# Designing a nanobody against Penicillium PhzF

The target is the phenazine biosynthesis protein PhzF from Penicillium.

Target sequence: MKEAKVHVLRVSPPSPEGEDTIAVMLNAKDMPNQEMREVALRQGHMSGFVFPTPVGFEFCHYEIRFWTPQCELVRCSHVMIGTVWLLSKLGVTLQDNLRILTKCGLMDARSTKAVVNTDSTKGATWDI

Starting nanobody, numbered sequentially rather than by an antibody scheme: QVQLQESGGGLVQPGGSLRLSCAASGDTSDLYLQGWYRQSPGKQRELVATIFASGNTNHVYSVKGRFTISRENAKNAWYLQMNSLKPEDTGVYYCHAIDDDRKHSWGQGTQVTVSS

Here is the predicted structure of the unmutated complex.
């Protein structure tokens, strides 16, 4: 397995449980459920995993899977907000409105003025 | 793993209706999404409709309002109700599923022909 690149972000406002920290992996291609679970456990945070879309879903920009350290979720707004922000911040996407495939269905996400802090990283490196 | 079998294809006049069925067998407990694709002669296979684990659905623009995907979990089956059929809908229709590990399964295809 190649070294995983995990971004740790703080997203405001906190979740209903009071958590404001998420982990995001922007390149999860071919990652099985067991690996996603292990990453979320190691990070200890709500985590997002970005995949290329499946064949036939080229009208979508990305597929995102959501995990807590305990289980997979079908949706997670904090992780969605942080992931979309990160994609735009890093110039991975130039589009203001993204169409995202999730286990809950198709979701539209806009890169807006959400407050995100990126000054903390736990056990991961960001490859330039 | 998961095996898929289509039925319900056939010949129909323009404006008519057909209902396609997909029966799934094997390990069906963790399907991520289920759907229908079609392939017209000389064209690539294209998505028609999807139903997600949540029950939400998506239909491509060319069939919206005419086709409806549905699912019967107790029977491990999903369906495509096709109304107001046009000659352009002619093709081989494939049922499709993706499991939680992103493994794809395809049926063998059923022919739908719309002609006057």
């Amino acid at each position: 397995m190649k070294e995983a690149k995990v971004h740790v972000l703080r997203v405001s406002p906190p979740s209903p449980e009071g958590e404001d920290t998420i982990a995001v992996m922007l390149n999860a291609k071919d990652m099985p459920n067991q690996e996603m679970r292990e990453v979320a456990l190691r990070q200890g945070h709500m985590s997002g995993f970005v995949f290329p879309t499946p064949v036939g879903f080229e009208f979508c920009h990305y597929e995102i899977r959501f995990w807590t350290p305990q289980c997979e979720l079908v949706r997670c707004s904090h992780v969605m907000i942080g992931t979309v922000w990160l994609l735009s911040k890093l110039g991975v996407t130039l589009q203001d409105n993204l169409r995202i495939l999730t286990k809950c269905g198709l979701m539209d996400a806009r890169s807006t003025k959400a407050v995100v802090n990126t000054d903390s990283t736990k056990g991961a490196t960001w490859d330039i | 793993q998961v095996q898929l079998q289509e039925s319900g294809g056939g010949l129909v006049q323009p404006g008519g209706s057909l209902r396609l069925s997909c029966a799934a067998s094997g390990d069906t407990s963790d399907l991520y999404l289920q759907g229908w694709y079609r392939q017209s002669p000389g064209k690539q296979r294209e998505l028609v409709a999807t139903i997600f684990a949540s029950g939400n659905t998506n239909h491509v623009y060319s069939v919206k309002g005419r086709f409806t995907i549905s699912r019967e979990n107790a029977k491990n089956a999903w369906y495509l109700q096709m109304n107001s059929l046009k000659p352009e809908d002619t093709g081989v229709y494939y049922c499709h599923a993706i499991d939680d590990d992103r493994k794809h399964s395809w049926g063998q295809g059923t022919q739908v022909t719309v002609s006057s």

None of these binders has been made or tested, and all structures and binding effects are predictions.

## 1. R102S

Following R102S, how does predicted binding compare with that of the incumbent, the best design so far?

It is far worse than for the incumbent, here the starting nanobody. In the binder's CDR3, R102 packs against target F51, hydrogen-bonds to the backbone of P52 and forms a salt bridge with E63. Serine has neither the reach nor the charge for this, which may explain why no reliable complex emerges.

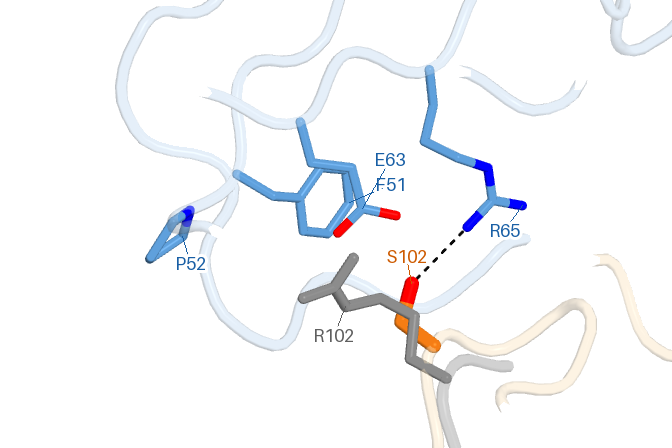
R102S near target F51, P52, E63 and R65, with the old side chain gray, the new one orange and target residues blue. The close-ups each come from a single predicted structure, whose polar contacts are dashed; the discussion ignores those that don't recur across predictions.

## 2. R102I

Should we expect R102I to boost binding?

No, expect a steep decline. Isoleucine offers more nonpolar surface than serine, but cannot replace arginine's bonds to target E63 and P52. The model finds no convincing placement, suggesting that hydrophobic bulk alone is not enough here.

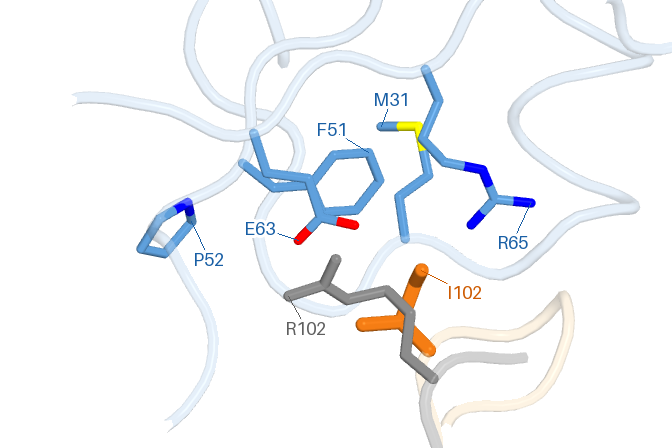
R102I beside target F51, P52, E63 and R65.

## 3. F52V + R102Y

After F52V + R102Y, does predicted binding go down?

Yes, a long way, and the binding mode becomes uncertain. The binder's F52, in CDR2, rests on target L101, G105 and L106, a patch that the smaller valine would cover less fully. Tyrosine at binder position 102 also gives up the salt bridge to target E63. Either loss could be responsible.

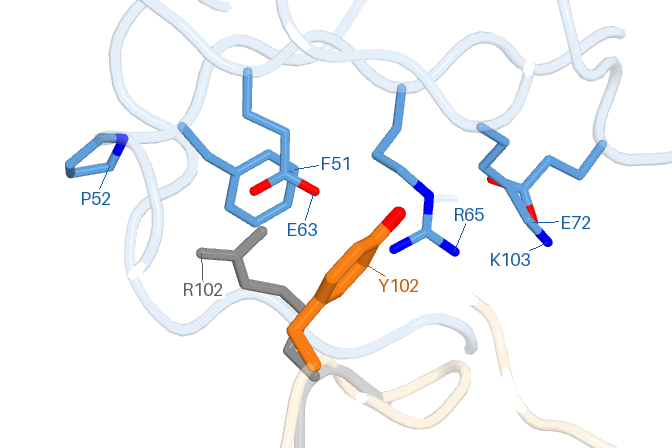
R102Y near target F51, P52 and E63, with the variant laid onto the earlier design's pose.

## 4. Y32W + N58Y

In which direction is Y32W + N58Y predicted to shift affinity?

Upward, and this design becomes the incumbent. In CDR1, the binder's Y32 hydrogen-bonds to target E63 and packs against E63, T102 and K103. Tryptophan keeps the packing, extends it to P54 and L101, and trades the E63 bond for one to the K103 backbone. In CDR2, tyrosine at position 58 retains asparagine's contact with target L106 and adds F59.

The binder's D100 also gains a hydrogen bond to target N33 and a salt bridge with R65. Broader aromatic coverage plausibly helps, though neither change can be credited alone.

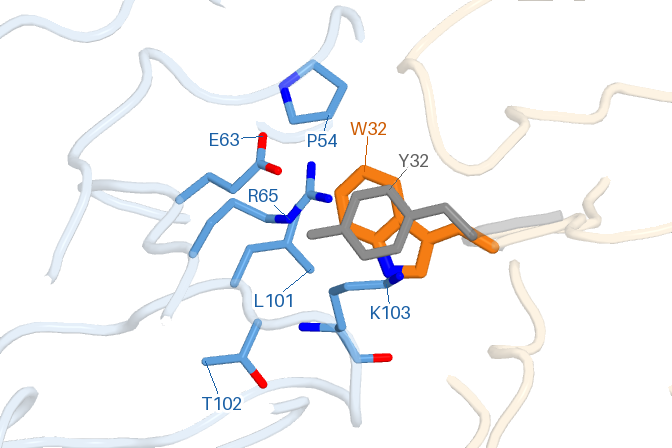
Y32W among target P54, E63, L101, T102 and K103.

## 5. W32R + D100Y

Does W32R + D100Y make this a weaker binder in the model?

Yes, much weaker, with no dependable pose. Arginine replaces the binder's broad W32 ring with a positive charge near target K103. In CDR3, tyrosine removes the charge through which D100 pairs with target R65 and K103. Both changes could suit this basic patch poorly.

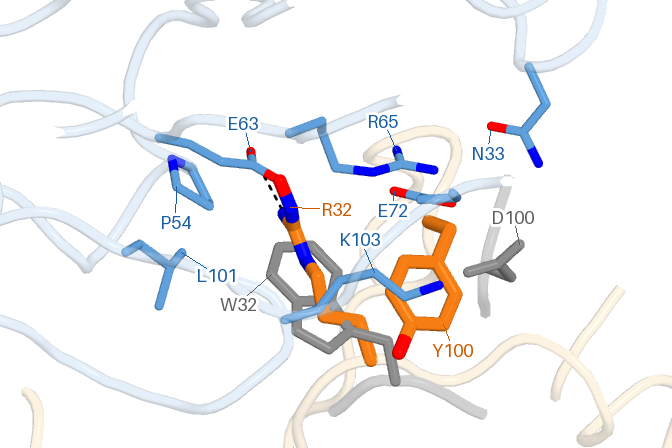
W32R + D100Y near target N33, E63, R65 and K103.

## 6. N56P

Does N56P compromise predicted recognition of the target?

No, recognition is expected to improve, and N56P joins the incumbent. The binder's N56, in CDR2, hydrogen-bonds to the backbone of target C104, whereas proline only grazes that residue. Elsewhere, binder D100 gains a backbone hydrogen bond to target N33. The local contacts do not explain the gain; proline may stiffen the loop in a useful shape.

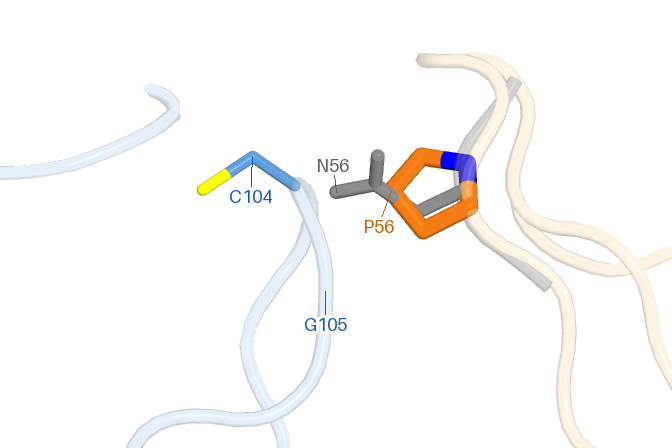
N56P beside target C104 and G105.

## 7. L33Y + D100T

Following L33Y + D100T, how does modelled binding compare with the incumbent's?

It is far worse, and no trustworthy complex forms. The binder's L33, in CDR1, lies against target F57, where tyrosine may be too bulky. Threonine at binder position 100 can hydrogen-bond but cannot keep the salt bridge to target K103. The two effects cannot be separated.

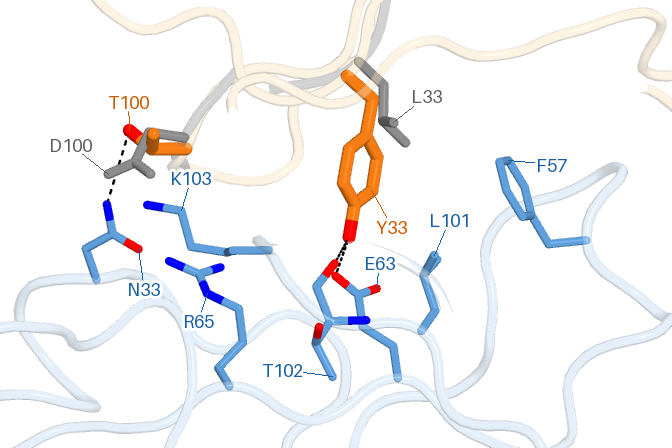
L33Y + D100T near target N33, F57, R65 and K103.

## 8. Y58M + R102K

Should we expect a boost in binding from Y58M + R102K?

No, a decline is likely. Like arginine, the binder's K102 touches target F51 and forms a salt bridge with E63. Its M58 keeps target F59 and L106 and adds F57 and W126, while binder T57 gains hydrogen bonds to target A124 and T125.

However, binder W32 loses its bond to the target's K103 backbone, F52 leaves target L106, and D100 loses its backbone bond to target N33. The new contacts apparently do not repay these losses, though which change is responsible is unclear.

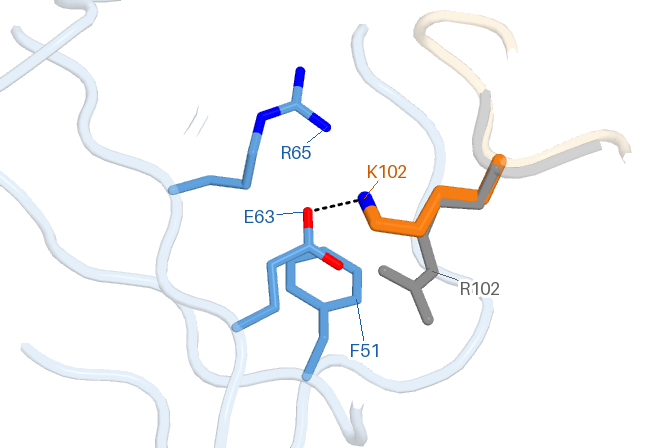
R102K near target F51, E63 and R65, with the old binder laid onto the new pose.

## 9. D100H

Is predicted binding lower after D100H?

Yes, it goes down. Histidine keeps the backbone hydrogen bond to target R65 and packs against K103, but loses the K103 salt bridge and the bonds to N33. Aspartate's interactions seem to be worth more than the cost of sitting near the target's negative E72.

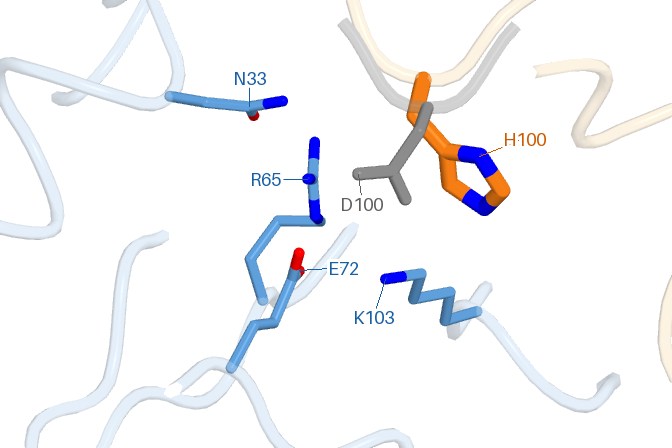
D100H among target N33, R65, E72 and K103.

## 10. F52E + P56G

Which way should F52E + P56G move predicted affinity?

Sharply downward, with no credible placement. Glutamate brings a charge to the nonpolar patch of target L101, G105 and L106 that binder F52 covers. Glycine removes proline's restraint on CDR2 beside target C104. Burying a charge and loosening the loop could each be costly.

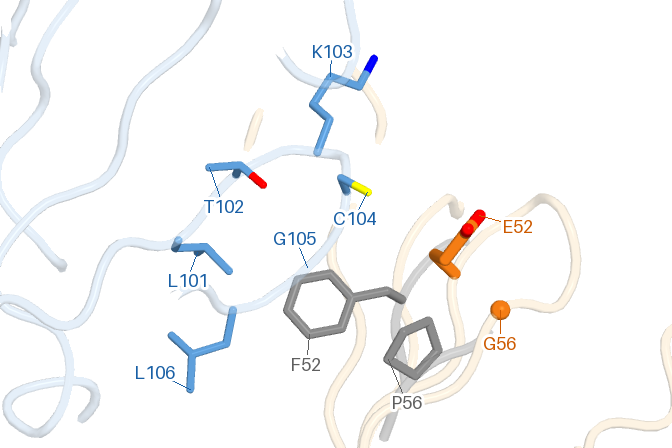
F52E + P56G near target L101, C104, G105 and L106.

## 11. T50G + F52H

Is the binder expected to be weaker with T50G + F52H?

Yes, far weaker, and its position on the target is unresolved. Glycine removes the CDR2 side chain with which binder T50 meets target F57. Histidine keeps a ring at binder position 52, but a smaller, more polar one that may suit target L101 and L106 less well. Either or both may matter.

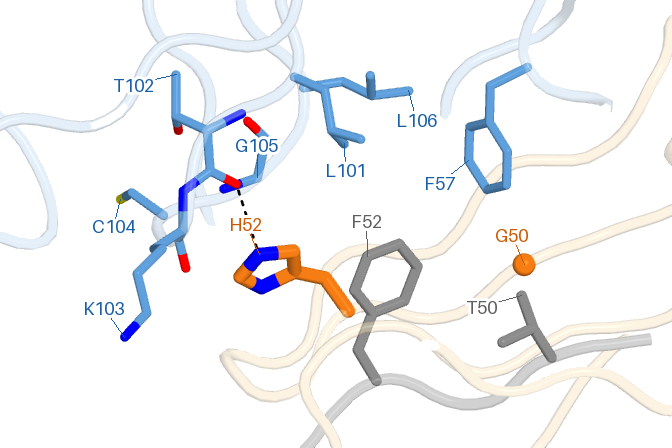
T50G + F52H near target F57, L101, G105 and L106.

## 12. W32S + F52T

Is modelled recognition compromised by W32S + F52T?

Yes, severely, and no reliable pose remains. Together, the binder's W32 and F52 cover much of the target stretch from L101 to L106, with W32 bonding to the backbones of T102 and K103. Two small polar side chains probably leave much of that surface bare.

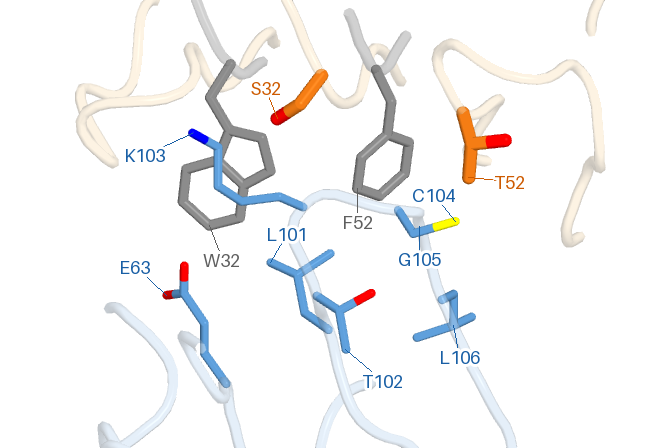
W32S + F52T near target E63 and the stretch from L101 to L106.

## 13. R102Y

With R102Y alone, how does predicted binding compare with the incumbent's?

It is far worse, with no convincing complex. Tyrosine could in principle pack against target F51, but cannot form arginine's salt bridge with E63. Serine, isoleucine and tyrosine have now each been costly on their own, pointing to a need for positive charge at binder position 102, even with target R65 nearby.

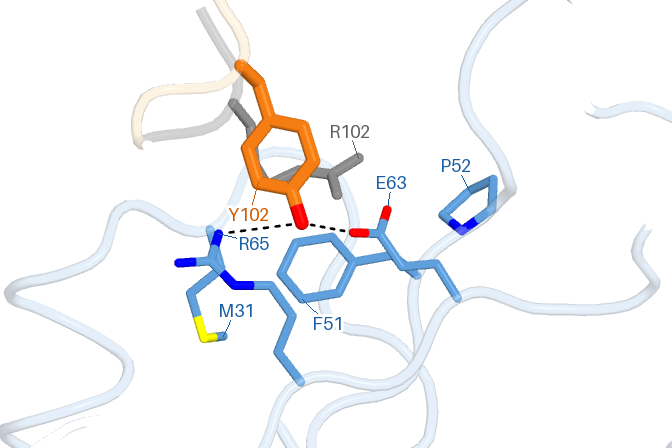
R102Y beside target F51, P52, E63 and R65.

## 14. F52I

Is F52I likely to boost binding?

No, expect a large decline. Isoleucine retains target G105 but loses L101 and L106. The binder's W32 also loses its packing on target T102 and its bonds to the T102 and K103 backbones, although binder S54 gains a bond to the K103 backbone. Since isoleucine is also hydrophobic, shape seems to matter here.

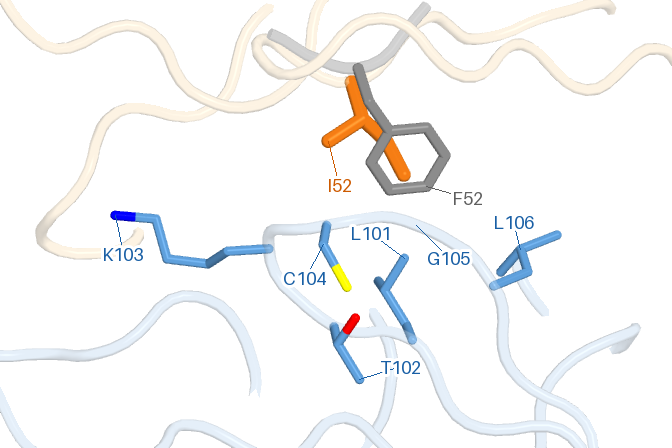
F52I beside the target stretch from L101 to L106.

## 15. I98Y + H104D

After I98Y + H104D, does computed binding go down?

No, it rises greatly, and both CDR3 changes enter the incumbent. The binder's I98 packs against target P54; tyrosine keeps that contact and also reaches E63, packing against it and forming a hydrogen bond. At binder position 104, histidine and aspartate alike only brush target P54.

Binder R102 regains its bond to the target's P52 backbone, D100 packs against target N33, and S54 switches its bond from the target's C104 backbone to that of K103. Binder W32 loses its two bonds to the target backbone. Tyrosine's new contacts offer the most visible explanation, but the aspartate may contribute too.

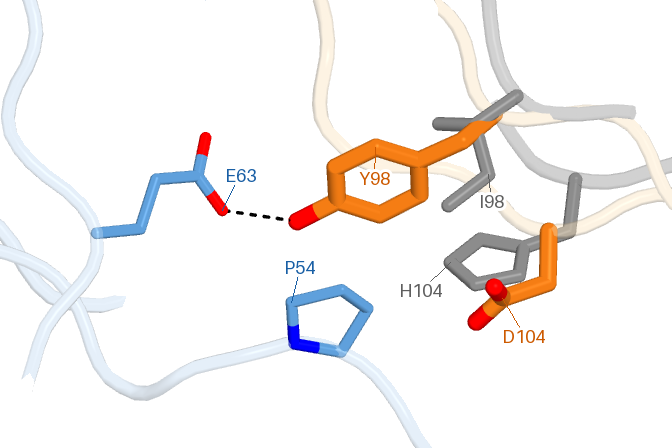
I98Y + H104D near target P54 and E63.

## 16. P56N + Y98R

In which direction does P56N + Y98R shift predicted affinity?

Steeply downward. The binder's N56 recovers its bond to the target's C104 backbone, and R98 keeps target P54 while forming a salt bridge with E63. Yet binder R102 stops packing against target E63, and W32 loses target T102. Two arginines may compete for one glutamate, and the change that helped in trial 6 is also undone. New polar bonds do not guarantee a better design.

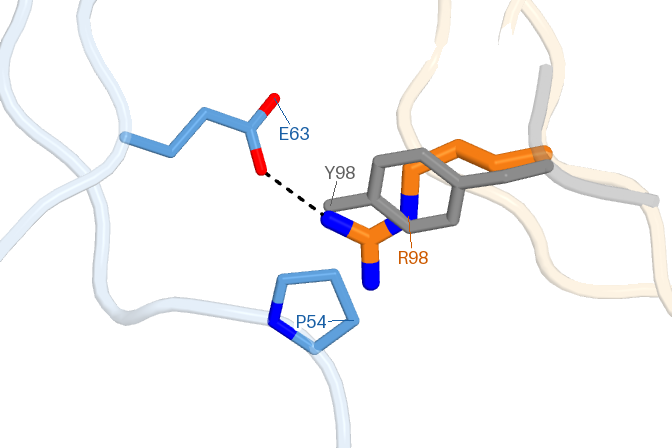
Y98R beside target P54 and E63.

## 17. F52W

Does F52W give a weaker predicted binder?

Not weaker, just about equivalent, so the incumbent keeps F52. Tryptophan preserves the contacts with target L101, G105 and L106, adds K103 and hydrogen-bonds to the T102 backbone. Binder L33 also reaches target L101. The site appears to have room for a larger ring, though the extra contacts bring no clear benefit.

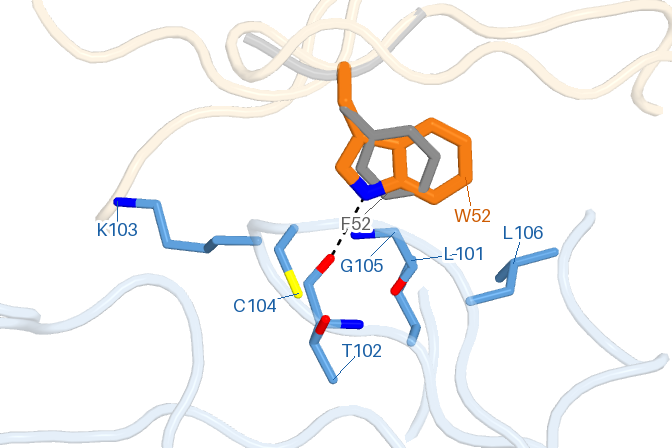
F52W against target L101, T102, K103, G105 and L106.

## 18. F52L + Y58V

Does F52L + Y58V compromise expected recognition?

No, it is essentially unaffected, and the incumbent stays. The binder's L52 lies against target K103 and C104 instead of L101, G105 and L106. Its V58 keeps target L106 and exchanges F59 for I128, while binder D101 gains contact with target P32. An aromatic ring is thus not essential at binder position 52 in this pairing. Leucine may find a fit unavailable to isoleucine, which branches nearer the backbone, or V58 may compensate.

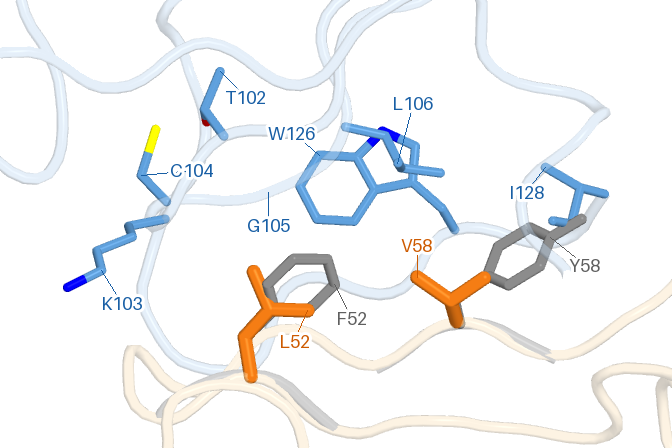
F52L + Y58V near target K103, C104, L106 and I128, with the old binder laid onto the new pose.

## The best design

The design from trial 15 is the best overall, carrying Y32W + N56P + N58Y + I98Y + H104D. It is predicted to bind far better than the starting nanobody, with a confidently modelled interface.

Final sequence: QVQLQESGGGLVQPGGSLRLSCAASGDTSDLWLQGWYRQSPGKQRELVATIFASGPTYHVYSVKGRFTISRENAKNAWYLQMNSLKPEDTGVYYCHAYDDDRKDSWGQGTQVTVSS

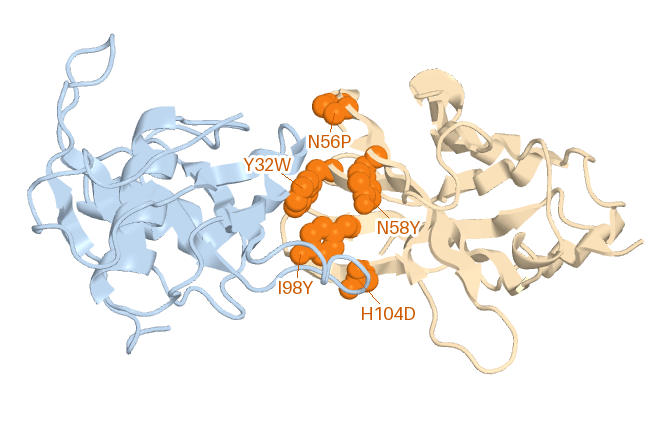
The whole final complex, with the target pale blue, the binder pale orange and side chains that differ from the start as orange spheres.

## What this target wants

Around target E63, the predictions favor arginine at binder position 102 and a tyrosine at 98 that packs and hydrogen-bonds. They also favor aspartate at binder position 100, pairing with target K103 and lying against N33.

Along target L101 to L106, they favor broad nonpolar side chains on the binder: tryptophan at 32, phenylalanine or tryptophan at 52, and tyrosine at 58. Leucine at 52 with valine at 58 does about as well. Proline is preferred at binder position 56, despite making little contact. The evidence for binder W32, Y58, Y98 and D104 comes only from paired changes.

The target's loop from V55 to F59 is met by binder L33 and T50 and by the framework residues Y37 and L47. The best design retains all four, although the framework pair is never varied.

The predictions argue against uncharged residues at binder position 102, loss of the acid at 100 and isoleucine at 52. Less certainly, because these come in pairs, they disfavor small or polar residues at 52, serine or arginine at 32, and a second arginine at 98.